Mutating a nanobody against a DUF3106 domain-containing protein

The target is a DUF3106 domain-containing protein from Craterilacuibacter, possibly a single domain of it: MTRRLLLCICLYALQASAGTPASPDWNELAEHERQLLAPLARDWNRYSAPKKQDMLALVPDGVTLPPAKRARLQSKLKRWAELTPAQRQLARQNWRKLQAMSPAQQQYWRQQHTPGSLAPR

The starting binder is a nanobody of 121 residues: QVQLVESGGGLVQAGGSLRLSCAASGFQAGDYNTWWYRQAPGKEREWVAAIIPPIFFIWYADSVKGRFTISRDNAKNTVYLQMNSLKPEDTAVYYCNVHGAGSSGGVAKYWGQGTQVTVSA

In silico complex, binder last:
Amino acid sequence: MTRRLLLCICLYALQASAGTPASPDWNELAEHERQLLAPLARDWNRYSAPKKQDMLALVPDGVTLPPAKRARLQSKLKRWAELTPAQRQLARQNWRKLQAMSPAQQQYWRQQHTPGSLAPR
Amino acid sequence: QVQLVESGGGLVQAGGSLRLSCAASGFQAGDYNTWWYRQAPGKEREWVAAIIPPIFFIWYADSVKGRFTISRDNAKNTVYLQMNSLKPEDTAVYYCNVHGAGSSGGVAKYWGQGTQVTVSA
Repeated sequence: MTRRLLLCICLYALQASAGTPASPDWNELAEHERQLLAPLARDWNRYSAPKKQDMLALVPDGVTLPPAKRARLQSKLKRWAELTPAQRQLARQNWRKLQAMSPAQQQYWRQQHTPGSLAPR
Repeated sequence: QVQLVESGGGLVQAGGSLRLSCAASGFQAGDYNTWWYRQAPGKEREWVAAIIPPIFFIWYADSVKGRFTISRDNAKNTVYLQMNSLKPEDTAVYYCNVHGAGSSGGVAKYWGQGTQVTVSA
């Protein structure tokens, strides 16, 4: 009897999360966060808590970027938000594989997989 | 319990090199984002370099581009900043800043204590 009630209460408590602002609304974000996440402003309040957390982990603390660098980061954040959870997980796995290579191996891999390319961004 | 320890600073002549380390303890390997900042006396803190694995974003401030290289050793849970062709203008306290998943499901942000770099003319 009490175990099933505790599981239901735990699910509600998990949504309310102990002391973590895990799902801040747009207006609860810091101004520098809103500047970098601005391309997502319209959709932000509909994002799940895990998606908001994933996006916020990518935002640098408290410095003003020059406009061109801000736009570049905004573009990367927007593309990341457009991926599915499975696509984001795959991107993380691929990055870990690449970072396990030596610099020479990384350069060789890029040359074999990106014809005529300069350095990747 | 998460800690960041910066090391590798010191006094060096202009044109010399240093390698800074940001060693994390208490993290799970591989899934955190790292920024290097620096602050000279009387100046605002500036963003110097970043490695943001999920979005394949590696970035450098224009003042250090071509001279500094950020890298990560996942096995040691350590991020490096290789600083070559150092100039007196690079004199500052250097800080690492890490964002990752919090223990309660939010975004955890950590700062190291800082390491002094002094470049003599």

The site is largely helical. On the target, a stretch from Gln53 to Leu65 runs from helix into loop, offering backbone groups, hydrophobic side chains and the acidic Asp61. Beside it lie the basic Lys69, Arg72 and Lys76 and the aromatic Trp80 and Trp95. Numbering is sequential along each chain and follows no antibody scheme. All structures and outcomes here are computed, and none comes from experiment. Each mutant is built on, and compared with, the best design so far, called the incumbent.

Asn33Gln + Phe56Gly leaves predicted binding essentially unchanged, and the starting design remains the incumbent. In CDR1, glutamine preserves the hydrogen bond that asparagine makes to the backbone of target Ala57 and also rests against target Leu58. In CDR2, glycine gives up the ring that lay against target Asn94 and Trp95. Either the ring contributes little or the glutamine compensates.

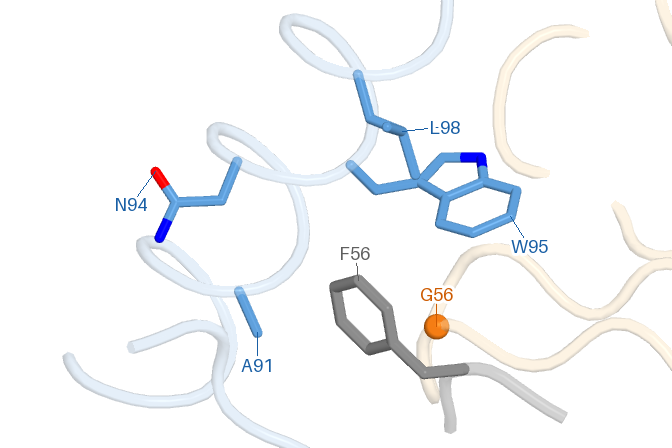
Phe56Gly is shown near target Ala91, Asn94, Trp95 and Leu98, with the old side chain gray, the new one orange and target residues blue. Here and below, any dashes link polar atoms that lie close in one sampled model; the text follows the consensus of the predictions, so the two can differ.

With Phe56Asn + Phe57Gln, the modelled interaction gets weaker. Two CDR2 rings become polar amides, including Phe57, which lay along target Arg72, Leu73 and Lys76. The mutant cannot be placed reliably, so its contacts are unknown. Since the previous mutant managed without Phe56, lost hydrophobic contact at position 57 is a plausible cause, though neither mutation is isolated.

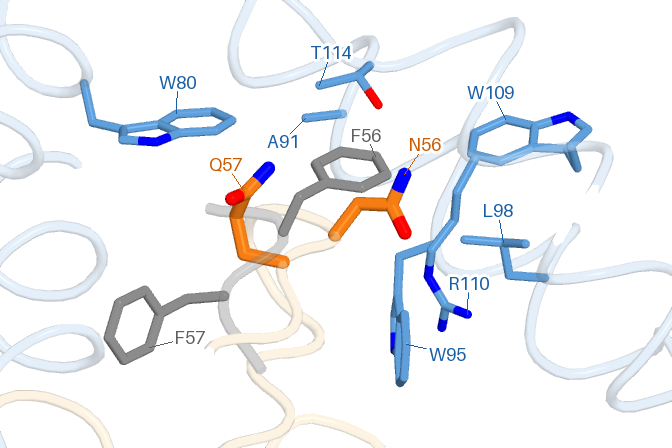
Phe56Asn + Phe57Gln is shown with target Trp80, Ala91, Trp95, Leu98, Trp109, Arg110 and Thr114.

Ile58Gln makes little difference to predicted binding and is set aside. This CDR2 side chain only grazes target Arg72 as isoleucine and target Arg110 as glutamine. Although the binder's Phe57 loses contact with target Arg72, position 58 seems peripheral enough to accept a polar group.

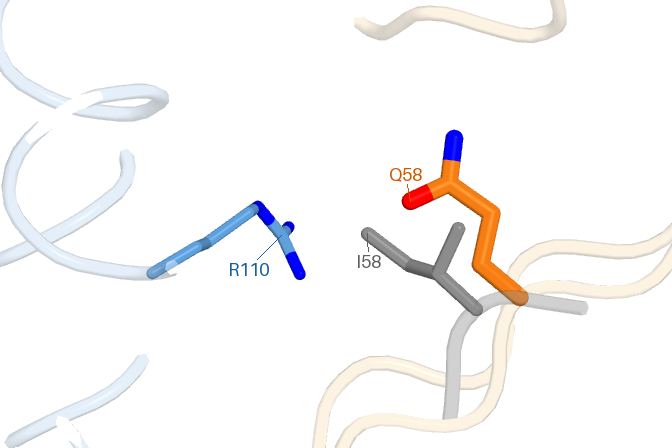
Ile58Gln is shown beside target Arg110.

Phe57Met is expected to enhance affinity, and the mutant becomes the incumbent. Of phenylalanine's partners, methionine retains only target Lys76, but the binder's Trp59 takes over target Arg72 and Leu73. Framework Trp47 shifts from target Pro60 and Val63 toward target Lys69. A slimmer, flexible hydrophobic side chain may let the neighbouring tryptophan settle against the helix.

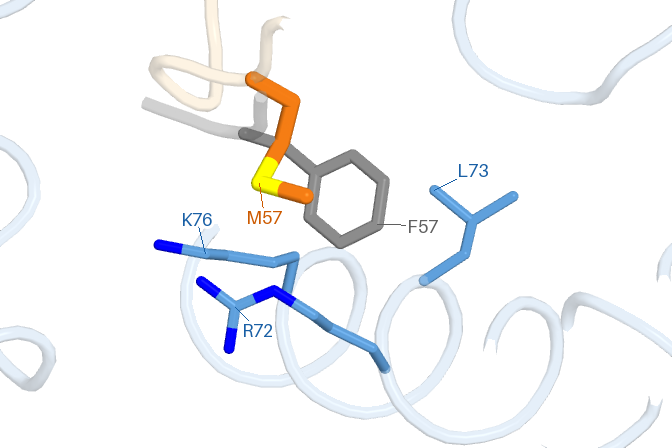
Phe57Met is shown with target Arg72, Leu73 and Lys76.

For Ala29Tyr + Ser104Pro, predicted binding is about level with the incumbent's, and neither mutation is kept. Ala29 in CDR1 is marginally within reach of target Arg96, and tyrosine finds no consistent partner. Position 104 in CDR3 has none as either serine or proline, so both positions appear to lie outside the working interface.

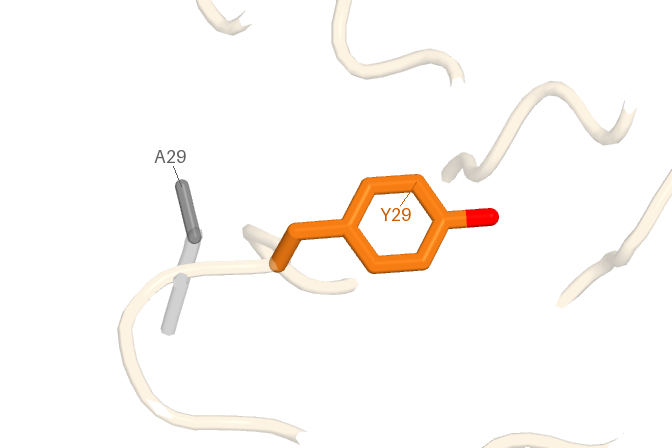
Ala29Tyr is shown with no target residue near enough to draw.

His99Asn + Val107Ile, both in CDR3, leaves the modelled interaction much as it was, and the incumbent stands. Histidine hydrogen-bonds to the backbone of target Ala57 and Val59 and leans on target Pro60, whereas the shorter asparagine only skims them. Isoleucine covers the same target Gln53, Leu56 and Ala57 as valine, so its extra carbon reaches no new partner.

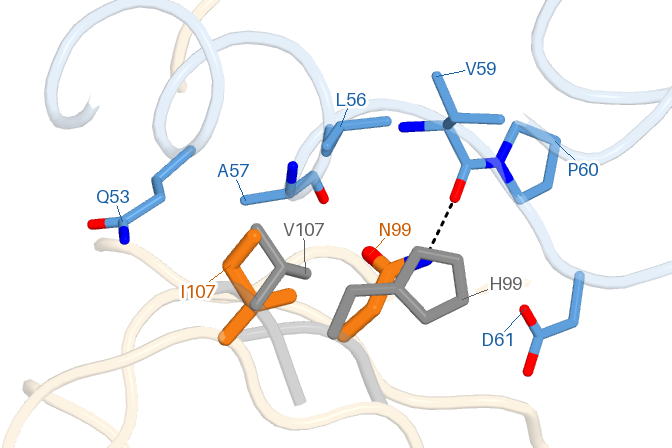
Val107Ile + His99Asn is shown with target Gln53, Leu56, Ala57, Val59, Pro60 and Asp61.

Asp31Gly + Tyr110Phe has no appreciable effect on predicted affinity and is not retained. Glycine removes a salt bridge between CDR1 and target Arg96, while position 110 in CDR3 makes no lasting contact with or without its hydroxyl. Exposed ion pairs often contribute little because water competes for both charges, which may apply here.

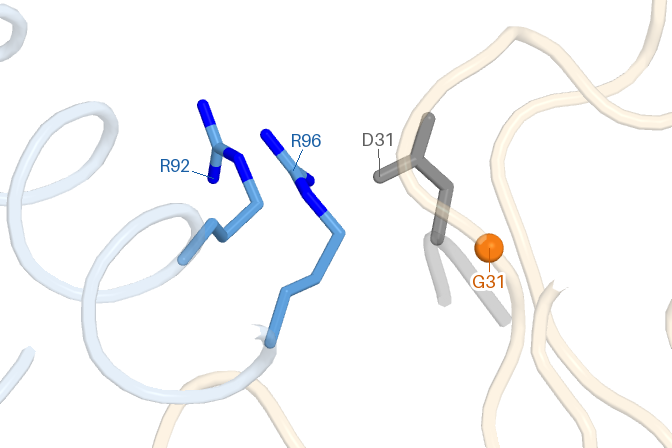
Asp31Gly is shown with target Arg92 and Arg96.

Lys109Tyr is expected to reduce affinity and is discarded. In the incumbent, this CDR3 lysine donates a hydrogen bond to the backbone of target Val59 and lies against target Asp61. Tyrosine still touches the aspartate but loses the hydrogen bond and the positive charge. This pocket of backbone and carboxylate oxygens probably prefers a flexible cationic donor to a ring.

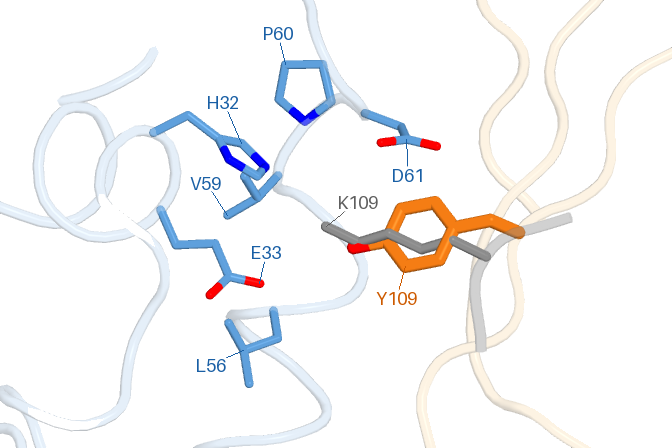
Lys109Tyr is shown with target His32, Glu33, Leu56, Val59, Pro60 and Asp61.

With Asp31Leu, predicted binding is nearly unchanged, and so the incumbent stays. The salt bridge to target Arg96 disappears again, and leucine finds nothing to settle against. As a single mutation, it supports the inference that this ion pair is dispensable.

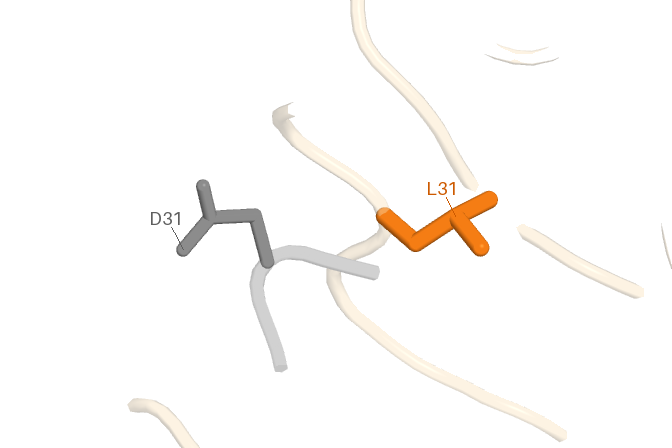
Asp31Leu is shown with the old binder laid onto the new pose and no target residue close enough to draw.

Phe56Gly alone leaves the modelled interaction about as strong as before and is not adopted here. The ring spans target Ala91, Asn94, Trp95 and Leu118, while glycine merely brushes target Trp95 and Pro120. Broad contact evidently need not mean a net contribution.

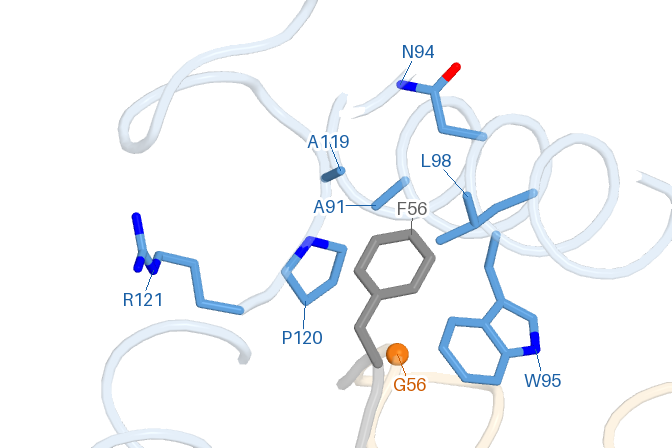
Phe56Gly is shown with target Ala91, Asn94, Trp95, Leu98, Ala119, Pro120 and Arg121.

His99Asn by itself also has little effect on predicted binding, and histidine stays. The hydrogen bonds to the backbone of target Ala57 and Val59 give way to glancing contacts. The contacts do not explain why this loss costs so little.

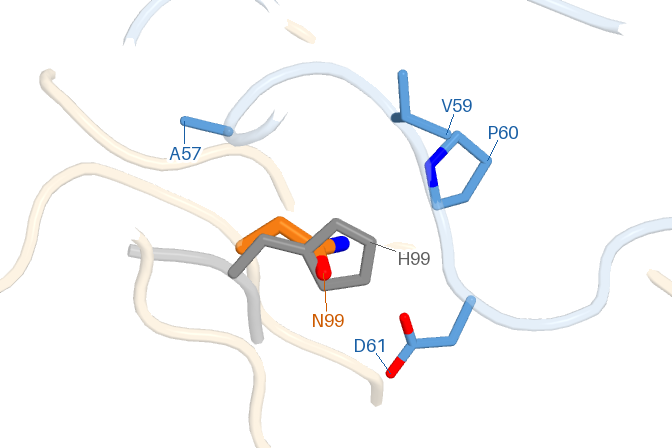
His99Asn is shown with target Ala57, Val59, Pro60 and Asp61.

Under Asn33Ile + Ile55Asn, the modelled interaction gets much weaker, and the mutant is rejected. No trustworthy arrangement of the complex emerges, so any explanation rests on the old contacts. Isoleucine cannot replace the side-chain hydrogen bond from Asn33 to target Ala57. Asparagine puts an amide where Ile55, in CDR2, nestled against target Lys76 and Trp80. Either mismatch, or both, could be responsible.

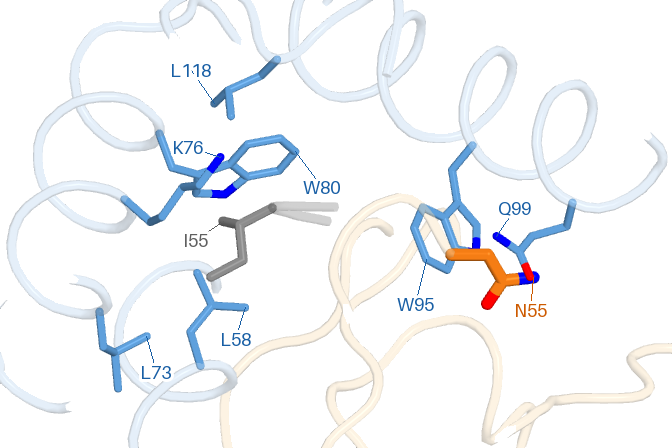
Ile55Asn is shown on the earlier design's pose, with target Leu58, Leu73, Lys76, Trp80, Trp95, Gln99 and Leu118.

Trp59Glu + Val107Thr yields roughly unchanged predicted binding and does not displace the incumbent. In CDR2, tryptophan's packing on target Lys69, Arg72 and Leu73 is exchanged for salt bridges to the lysine and arginine. Threonine stays against target Ala57 and hydrogen-bonds to target Gln53. The new polar contacts may simply offset the lost packing, and the binder's Lys65 now sits near the like-charged target Lys69.

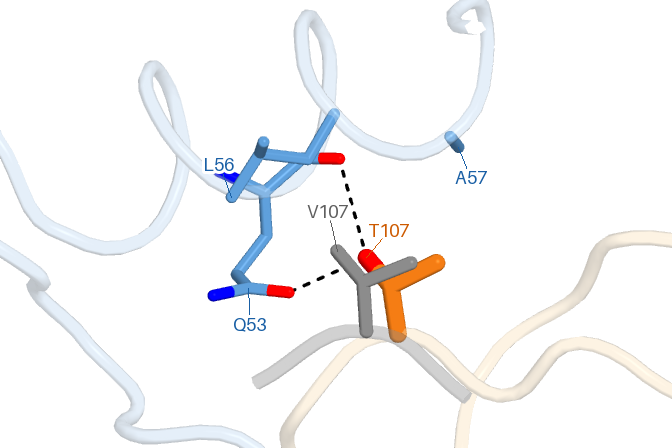
Val107Thr is shown with target Gln53, Leu56 and Ala57.

Predicted binding is improved by Ile58Leu + Lys109Arg, and both join Met57 in the new incumbent. Arginine keeps the hydrogen bond to the backbone of target Val59, adds one to that of target Leu56 and forms a salt bridge with target Asp61. Leucine makes lighter contact with target Trp95 than isoleucine did. The guanidinium group, able to engage several oxygens at once, is the likelier source of the gain, but it is not tested alone.

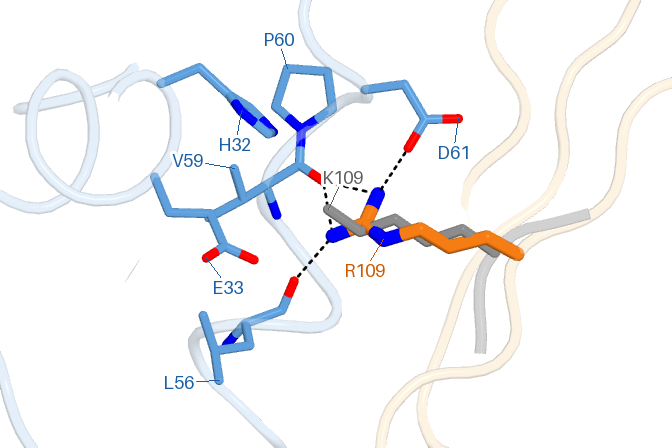
Lys109Arg is shown with target His32, Glu33, Leu56, Val59, Pro60 and Asp61.

Ile55Thr + Gly105Asn hardly alters expected affinity and is not carried forward. Threonine holds on to target Lys76 but loses target Trp80, and position 105 in CDR3 goes from grazing target Gln53 to having no regular partner. Position 55 thus tolerates some polarity, perhaps because threonine, unlike asparagine, shares isoleucine's branched shape.

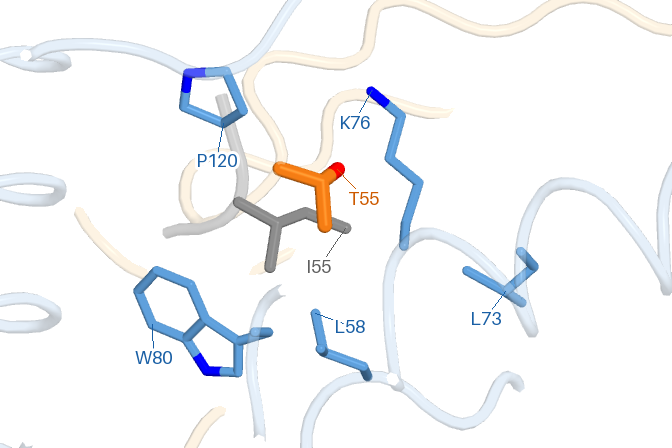
Ile55Thr is shown with target Leu58, Leu73, Lys76, Trp80 and Pro120.

With Phe56Gly + Ala101Val, the modelled interaction gets stronger, and this mutant takes over as incumbent. Glycine again surrenders broad contact around target Trp95. In CDR3, valine lightly touches target Gln53, Asp54 and Ala57, where alanine approached only the last. Elsewhere, the binder's Trp35 gains target Leu73 and its Val107 regains target Gln53. Phe56Gly was neutral in an earlier background, which hints at a role for valine or the combination, but these slight contacts do not settle the cause.

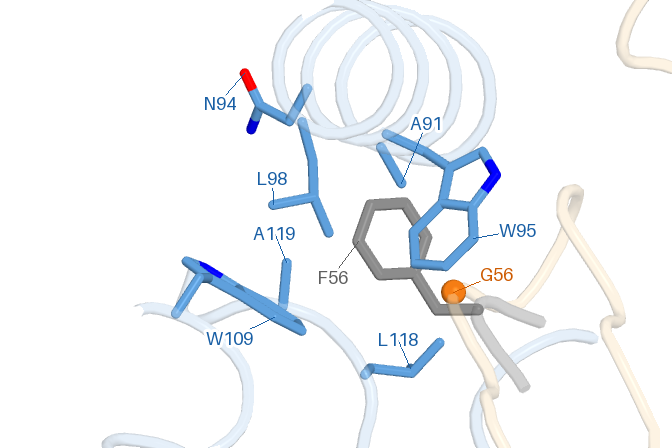
Phe56Gly is shown with target Ala91, Asn94, Trp95, Leu98, Trp109, Leu118 and Ala119.

The best design overall carries Phe56Gly + Phe57Met + Ile58Leu + Ala101Val + Lys109Arg. Its predicted binding is greatly improved over the start, although its modelled interface is only moderately certain.

Its sequence is: QVQLVESGGGLVQAGGSLRLSCAASGFQAGDYNTWWYRQAPGKEREWVAAIIPPIGMLWYADSVKGRFTISRDNAKNTVYLQMNSLKPEDTAVYYCNVHGVGSSGGVARYWGQGTQVTVSA

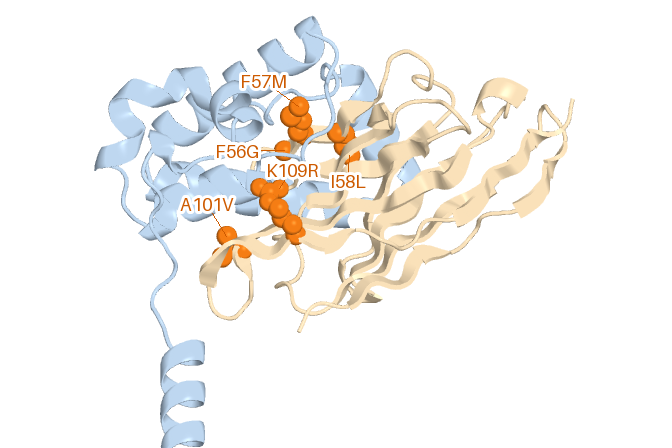
The final complex is shown with the target pale blue, the binder pale orange and the side chains that differ from the start as orange spheres.

The predictions favor a binder that pairs polar recognition of the target's loop with hydrophobic packing on its helices. Binder position 109 does best with a cationic donor, arginine in the best design, facing target Asp61 and the backbone of target Leu56 and Val59. Position 33 appears suited to an amide that can reach the backbone of target Ala57. Position 57 favors methionine against target Lys76, and position 55 accepts a branched side chain beside it. Binder Trp35, Trp47 and Trp59 cover the surface around target Leu65, Lys69 and Leu73, though glutamate is tolerated at 59 in the paired mutant tested. Positions 29, 31, 104, 105 and 110 seem to offer little, and position 56 needs no ring. The changes to avoid are tyrosine at 109, amides at both 56 and 57, and isoleucine at 33 combined with asparagine at 55.